# A minibinder against a DUF6950 domain-containing protein

The target was a DUF6950 domain-containing protein from Alphaproteobacteria.

Target sequence: MTPFDAALAAMEHPWRWGTHDCCASACSAFALLRGVDPMLPLRGCYASANEASELIEAWGGWESMTEILGAMAGLRPCAGGAGAIGLHRGGRSHSLVFGIGAGLWAGKSLRGMEVVKTVERAWI

Starting binder sequence: MKKLSVEEMKDLIENLAKGNLDYVYKKLSEKKKTKSIYYKAKLKKEKFPAYIAAIFNLIMEYEDEEEKEELLEFFQEESKYIIIYIKRLK

All structures and changes in binding described here were computed, and none was measured.

## Helix 4 and the target's nonpolar face

The binder mutation S79D greatly reduced predicted binding. In the starting design, S79 of helix 4 lay against target M72 and hydrogen-bonded to its backbone, whereas the mutant could not be placed reliably on the target. Aspartate probably brought a charge into a spot poorly supplied with water. The starting design remained the incumbent, the best design so far and the basis for the next.

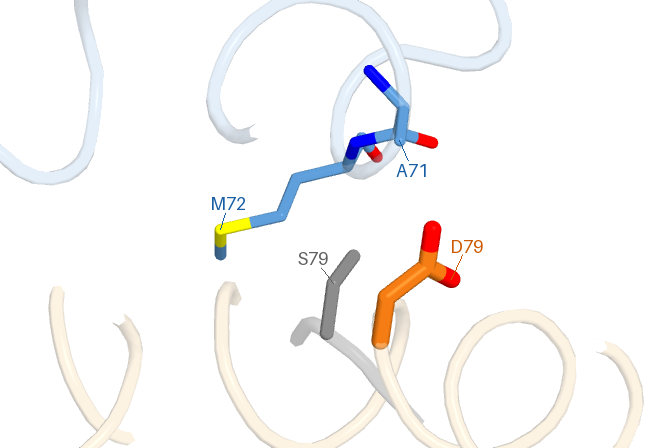
Binder mutation S79D near target A71 and M72, with the old side chain in gray, the new one in orange and target residues in blue. Throughout, dashed lines are the polar contacts of just the one model drawn; the text follows the consensus of the predictions, so the two can differ.

E69Q/L72K/I83F was computed to be highly unfavorable, leaving the binding geometry uncertain. Binder E69 had formed a salt bridge with target R76, L72 had grazed target A71, and I83 had nestled among target L40, P41 and M72. A phenyl ring may have crowded that last site, but the accompanying charge changes could also have contributed.

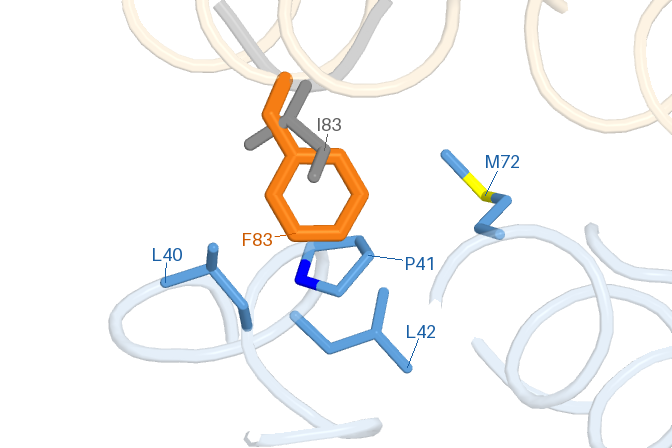
I83F, superimposed on the earlier pose, with target L40, P41, L42 and M72.

With P49M/E73D/Q76M, predicted binding was again sharply reduced. Binder P49, in helix 3, had rested on target A58 and W59, while in helix 4 E73 had brushed target R76 and Q76 had met target A73 and G74. No dependable complex emerged to show what the new side chains did.

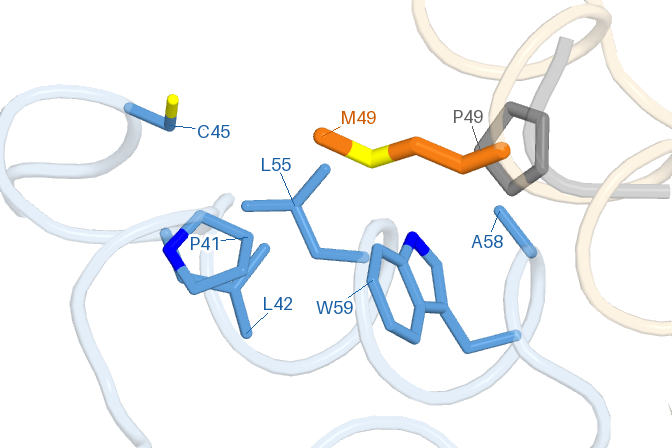
P49M near target A58 and W59.

K87A caused a large reduction in predicted binding. Binder K87, late in helix 4, had lain against target P41 and hydrogen-bonded to the backbone of target L40, P41 and R43. Alanine kept no persistent contact. Its methyl group has neither reach nor a hydrogen-bond donor, which suggested that this loop's backbone needed a polar partner.

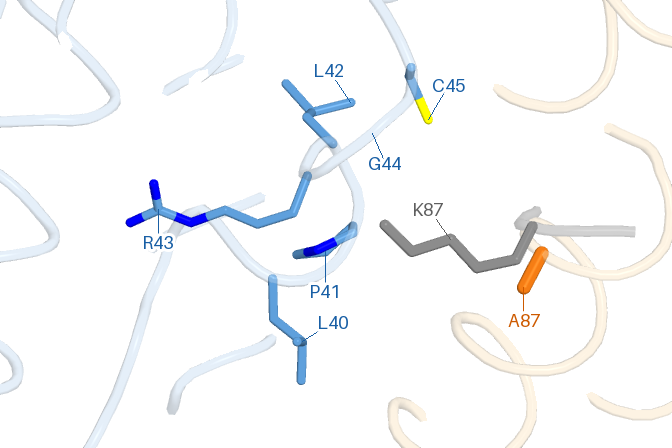
K87A beside the target segment from L40 to C45.

The combination A53E/L72Y/I86T proved strongly unfavorable in the calculation and yielded no trustworthy arrangement. Binder A53 had lightly touched target S64 and I68, L72 had skimmed target A71, and I86 had leaned on target W59. Glutamate near the target's acidic residues, a bulky tyrosine, or a polar threonine against tryptophan could each have been costly.

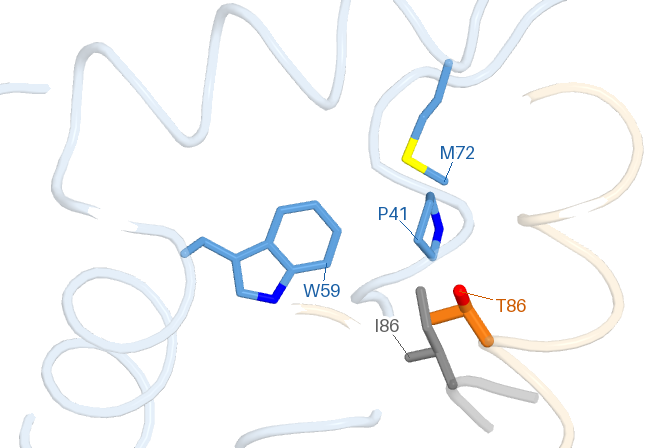
I86T with target P41, W59 and M72.

## The R76 edge and helix 3

E69R left predicted binding essentially unchanged and was not retained. The salt bridge from binder E69 to target R76 disappeared, and the arginine found no lasting partner. That even a charge reversal was tolerated implied that this pair contributed little, as is common where water competes for both charges.

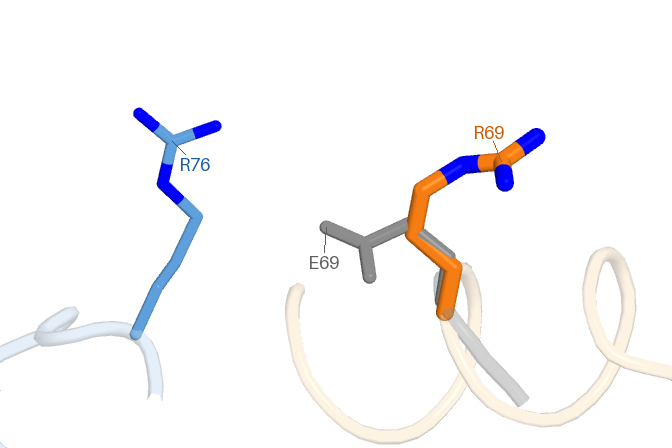
E69R and target R76.

For F56M/E69D/I83M, predicted binding was heavily reduced and the binder's position was unresolved. Binder F56, in helix 3, had covered target E67, I68 and A71. Flexible methionines may have been poor substitutes for that ring and for the branched I83 near target L40, P41 and M72. The conservative E69D seemed a less likely cause, given the tolerance of arginine there.

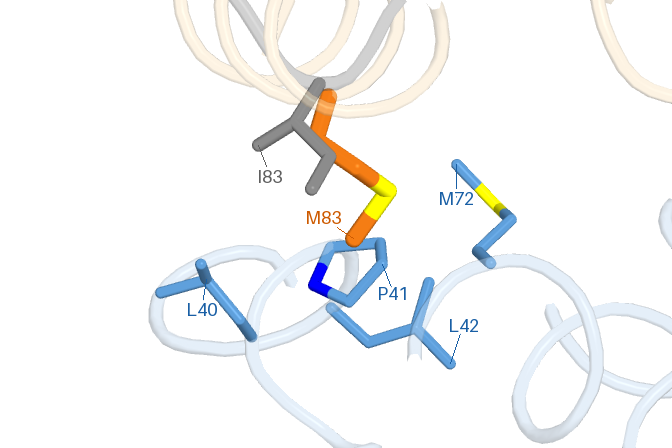
I83M, overlaid on the earlier pose, among target L40, P41, L42 and M72.

A53K was computed to be very unfavorable. Where binder A53 had grazed target S64 and I68, lysine made only glancing contact with target S64 and E67, and the binder shifted. Binder L72, Q76 and S79 gained contacts with target A71, M72 and P41, respectively, but binder P49 lost target W59, F75 lost target A71, and Q76 lost target G74. In this setting, the lysine apparently disturbed the packing without gaining a firm partner.

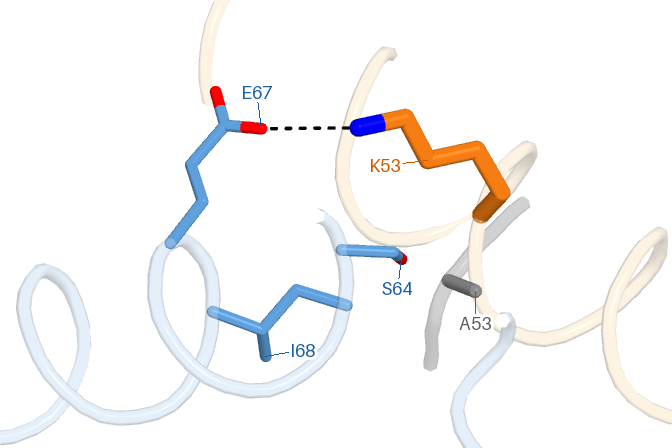
A53K near target S64, E67 and I68.

P49S/A53K/F75H also reduced predicted binding greatly, with no credible model of the complex. Besides introducing that lysine, it put serine where binder P49 had met target A58 and W59, and histidine where binder F75 had spanned target I68, A71 and M72. More polar side chains plausibly suited these largely nonpolar patches poorly, although their effects could not be separated from the lysine's.

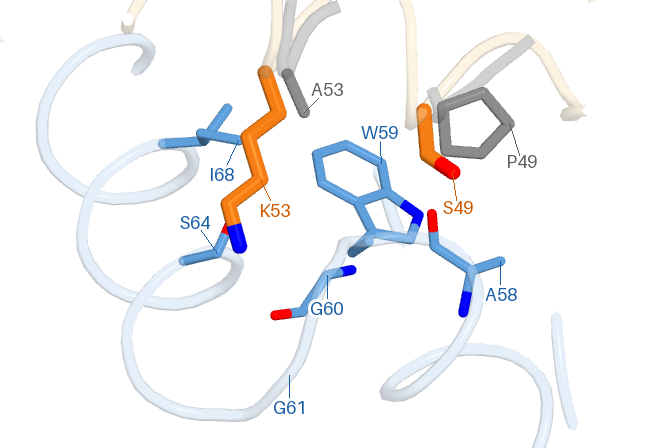
P49S and A53K, placed on the earlier pose, with target A58, W59, S64 and I68.

Predicted binding was about the same with E73D, so the incumbent stayed. Binder E73 had only brushed target R76, whereas aspartate formed a salt bridge with it, and binder L72 came to rest against the same arginine. Like removing a salt bridge at this edge, adding one made little difference.

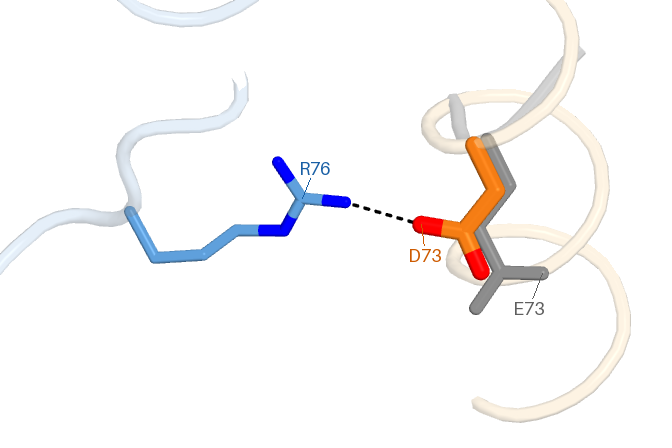
E73D and target R76.

## Around target M72 and the adjoining loops

I82H was computed to be severely unfavorable. Binder I82, in helix 4, had pressed against target M72, and with histidine the complex became uncertain. A flat, polar imidazole was probably a poor replacement for an aliphatic side chain against methionine.

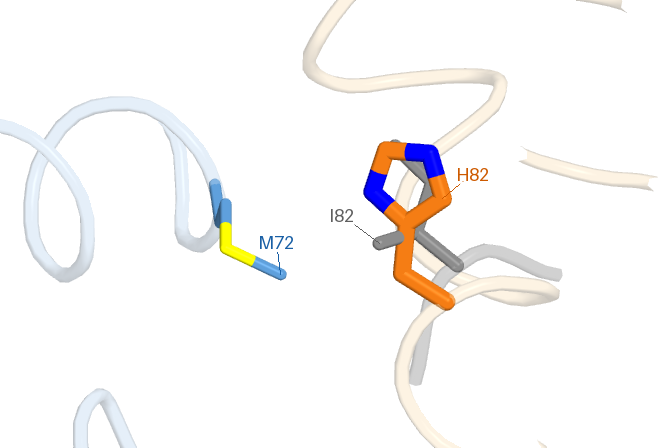
I82H beside target M72.

With P49I/Q76S/K87H, predicted binding improved, and this design became the incumbent. Binder I49 kept proline's contacts with target A58 and W59, perhaps with a better nonpolar fit. Binder S76 only skimmed target A71, M72 and G74, where glutamine had lain against target A73 and G74. Binder H87 retained the hydrogen bond to the backbone of target L40, though not lysine's other contacts, so it still offered a polar partner that alanine could not.

Binder S79 also lost its hydrogen bond to target M72, which was evidently dispensable here. The contacts did not clearly explain the gain, and no single mutation could be credited.

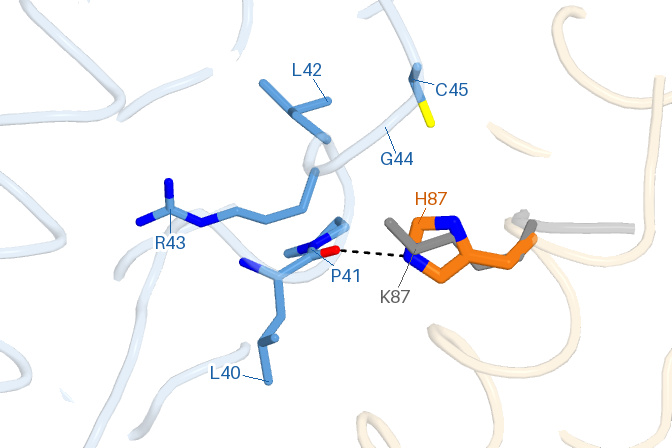
K87H alongside target residues L40 to C45.

On the new incumbent, L72F/E73M/I86A reduced predicted binding drastically and left no well-defined complex. Binder L72 had now been resting on target R76, with E73 just reaching it, and I86 had bridged target P41 and W59. Alanine could have left a gap between those two rings, although the other mutations were not excluded as causes.

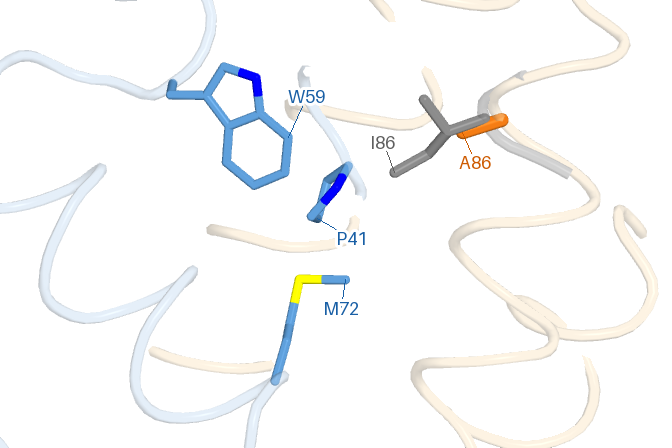
I86A, superimposed on the earlier pose, with target P41, W59 and M72.

L72M/E73V/S79E was computed to be highly unfavorable, and its placement was unreliable. The first two mutations altered the binder's contacts with target R76, and the third put a carboxylate where serine had adjoined target M72. A buried charge, as suspected for S79D, was a plausible cause, but valine's low helix propensity may also have mattered.

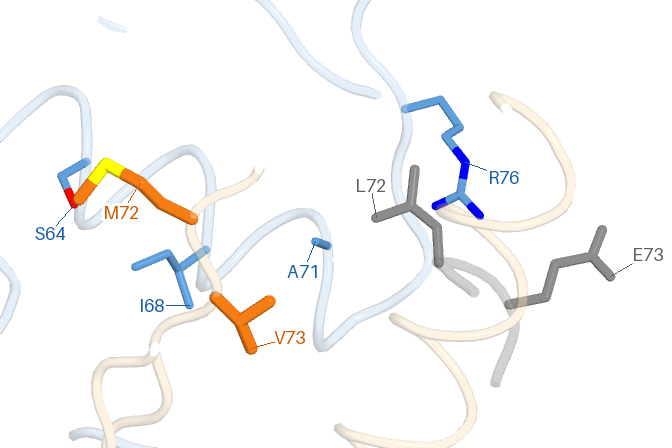
L72M and E73V, overlaid on the earlier pose, near target I68, A71 and R76.

K45H/F75L/S79D likewise brought a steep reduction in predicted binding, with no convincing docked structure. Binder K45, in helix 3, had made only slight contact with target C45, while F75 had covered target A71 and M72. Since S79D alone had been very unfavorable in the starting design, this result said little about the histidine or the leucine.

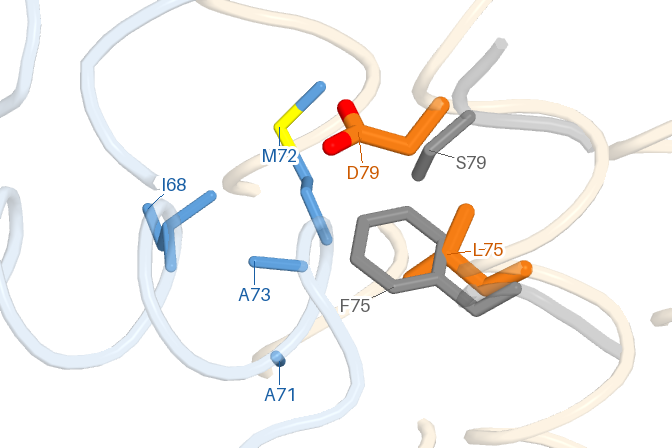
F75L and S79D, placed on the earlier pose, with target I68, A71, M72 and A73.

Predicted binding was greatly reduced by F56V/E69K/S79L, and the binding mode was left in doubt. Valine offered less surface than binder F56 had spread over target E67, I68 and A71, and lysine replaced the acidic partner of target R76. Leucine added bulk against target M72. Every replacement tried for binder S79 was larger than serine, so crowding, as well as charge, might have limited that position.

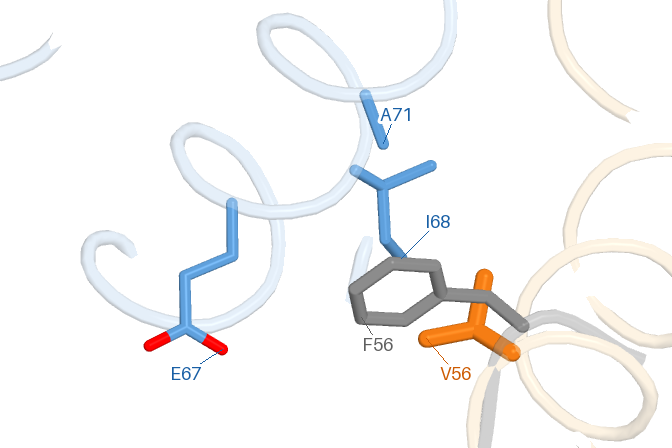
F56V, superimposed on the earlier pose, with target E67, I68 and A71.

## Helix 3 near target W59, and helix 1

A53K, now made on the incumbent carrying P49I/Q76S/K87H, improved predicted binding and was carried forward. Binder A53 had merely grazed target I68. Lysine lay against target W59 and I68 and hydrogen-bonded to the backbone of target A58, using both its hydrocarbon stem and its amino group. The same mutation had been very unfavorable in the starting design. The intervening mutations may have seated helix 3 so that lysine could reach these partners, but which of them mattered was not established.

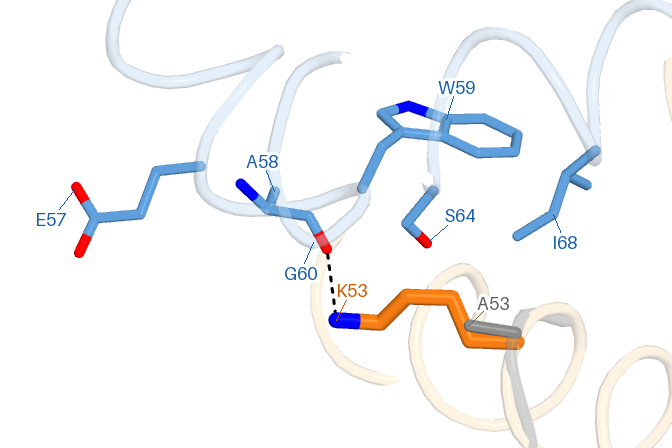
A53K with target A58, W59 and I68.

N15A left predicted binding effectively unchanged and was not kept. Neither asparagine nor alanine at this position in binder helix 1 made sustained contact with the target, consistent with a site outside the interface.

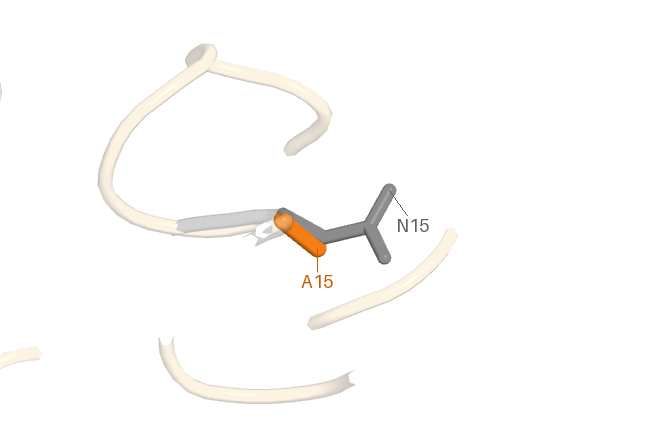
N15A, with no target residue close enough to be drawn.

## What the target wants from a binder

The best design overall carried P49I/A53K/Q76S/K87H. Its predicted binding was improved over the start, and its interface was modelled with confidence.

Final binder sequence: MKKLSVEEMKDLIENLAKGNLDYVYKKLSEKKKTKSIYYKAKLKKEKFIAYIKAIFNLIMEYEDEEEKEELLEFFSEESKYIIIYIHRLK

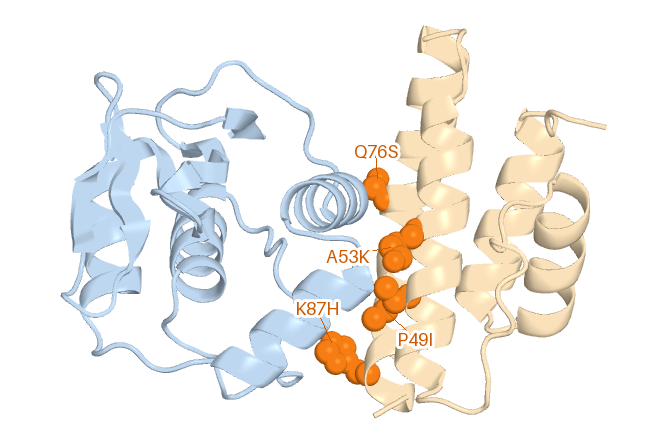
The final complex, with the target in pale blue, the binder in pale orange and side chains that differ from the start as orange spheres.

The predictions favored a mainly nonpolar face built from binder helices 3 and 4. Binder I49, I52 and I86 surrounded target W59, and binder F56 covered target E67, I68 and A71. Binder F75, I82 and I83 gathered around target M72, with I83 also reaching target L40 and P41. Designs that kept these aromatic and branched side chains fared best, though only I82 was tested by itself.

Among the polar positions, the predictions favored a small, neutral serine at binder 79 and a side chain able to hydrogen-bond to the target's L40 backbone at binder 87. Lysine at binder 53 was favored only alongside I49, S76 and H87, where it reached the backbone of target A58. Salt bridges to target R76 appeared optional.

The predictions argued against a carboxylate or histidine at binder 79 and 82, respectively, and against shortening residue 87 to alanine. Less directly, they discouraged shrinking F56 or I86 and reshaping I83.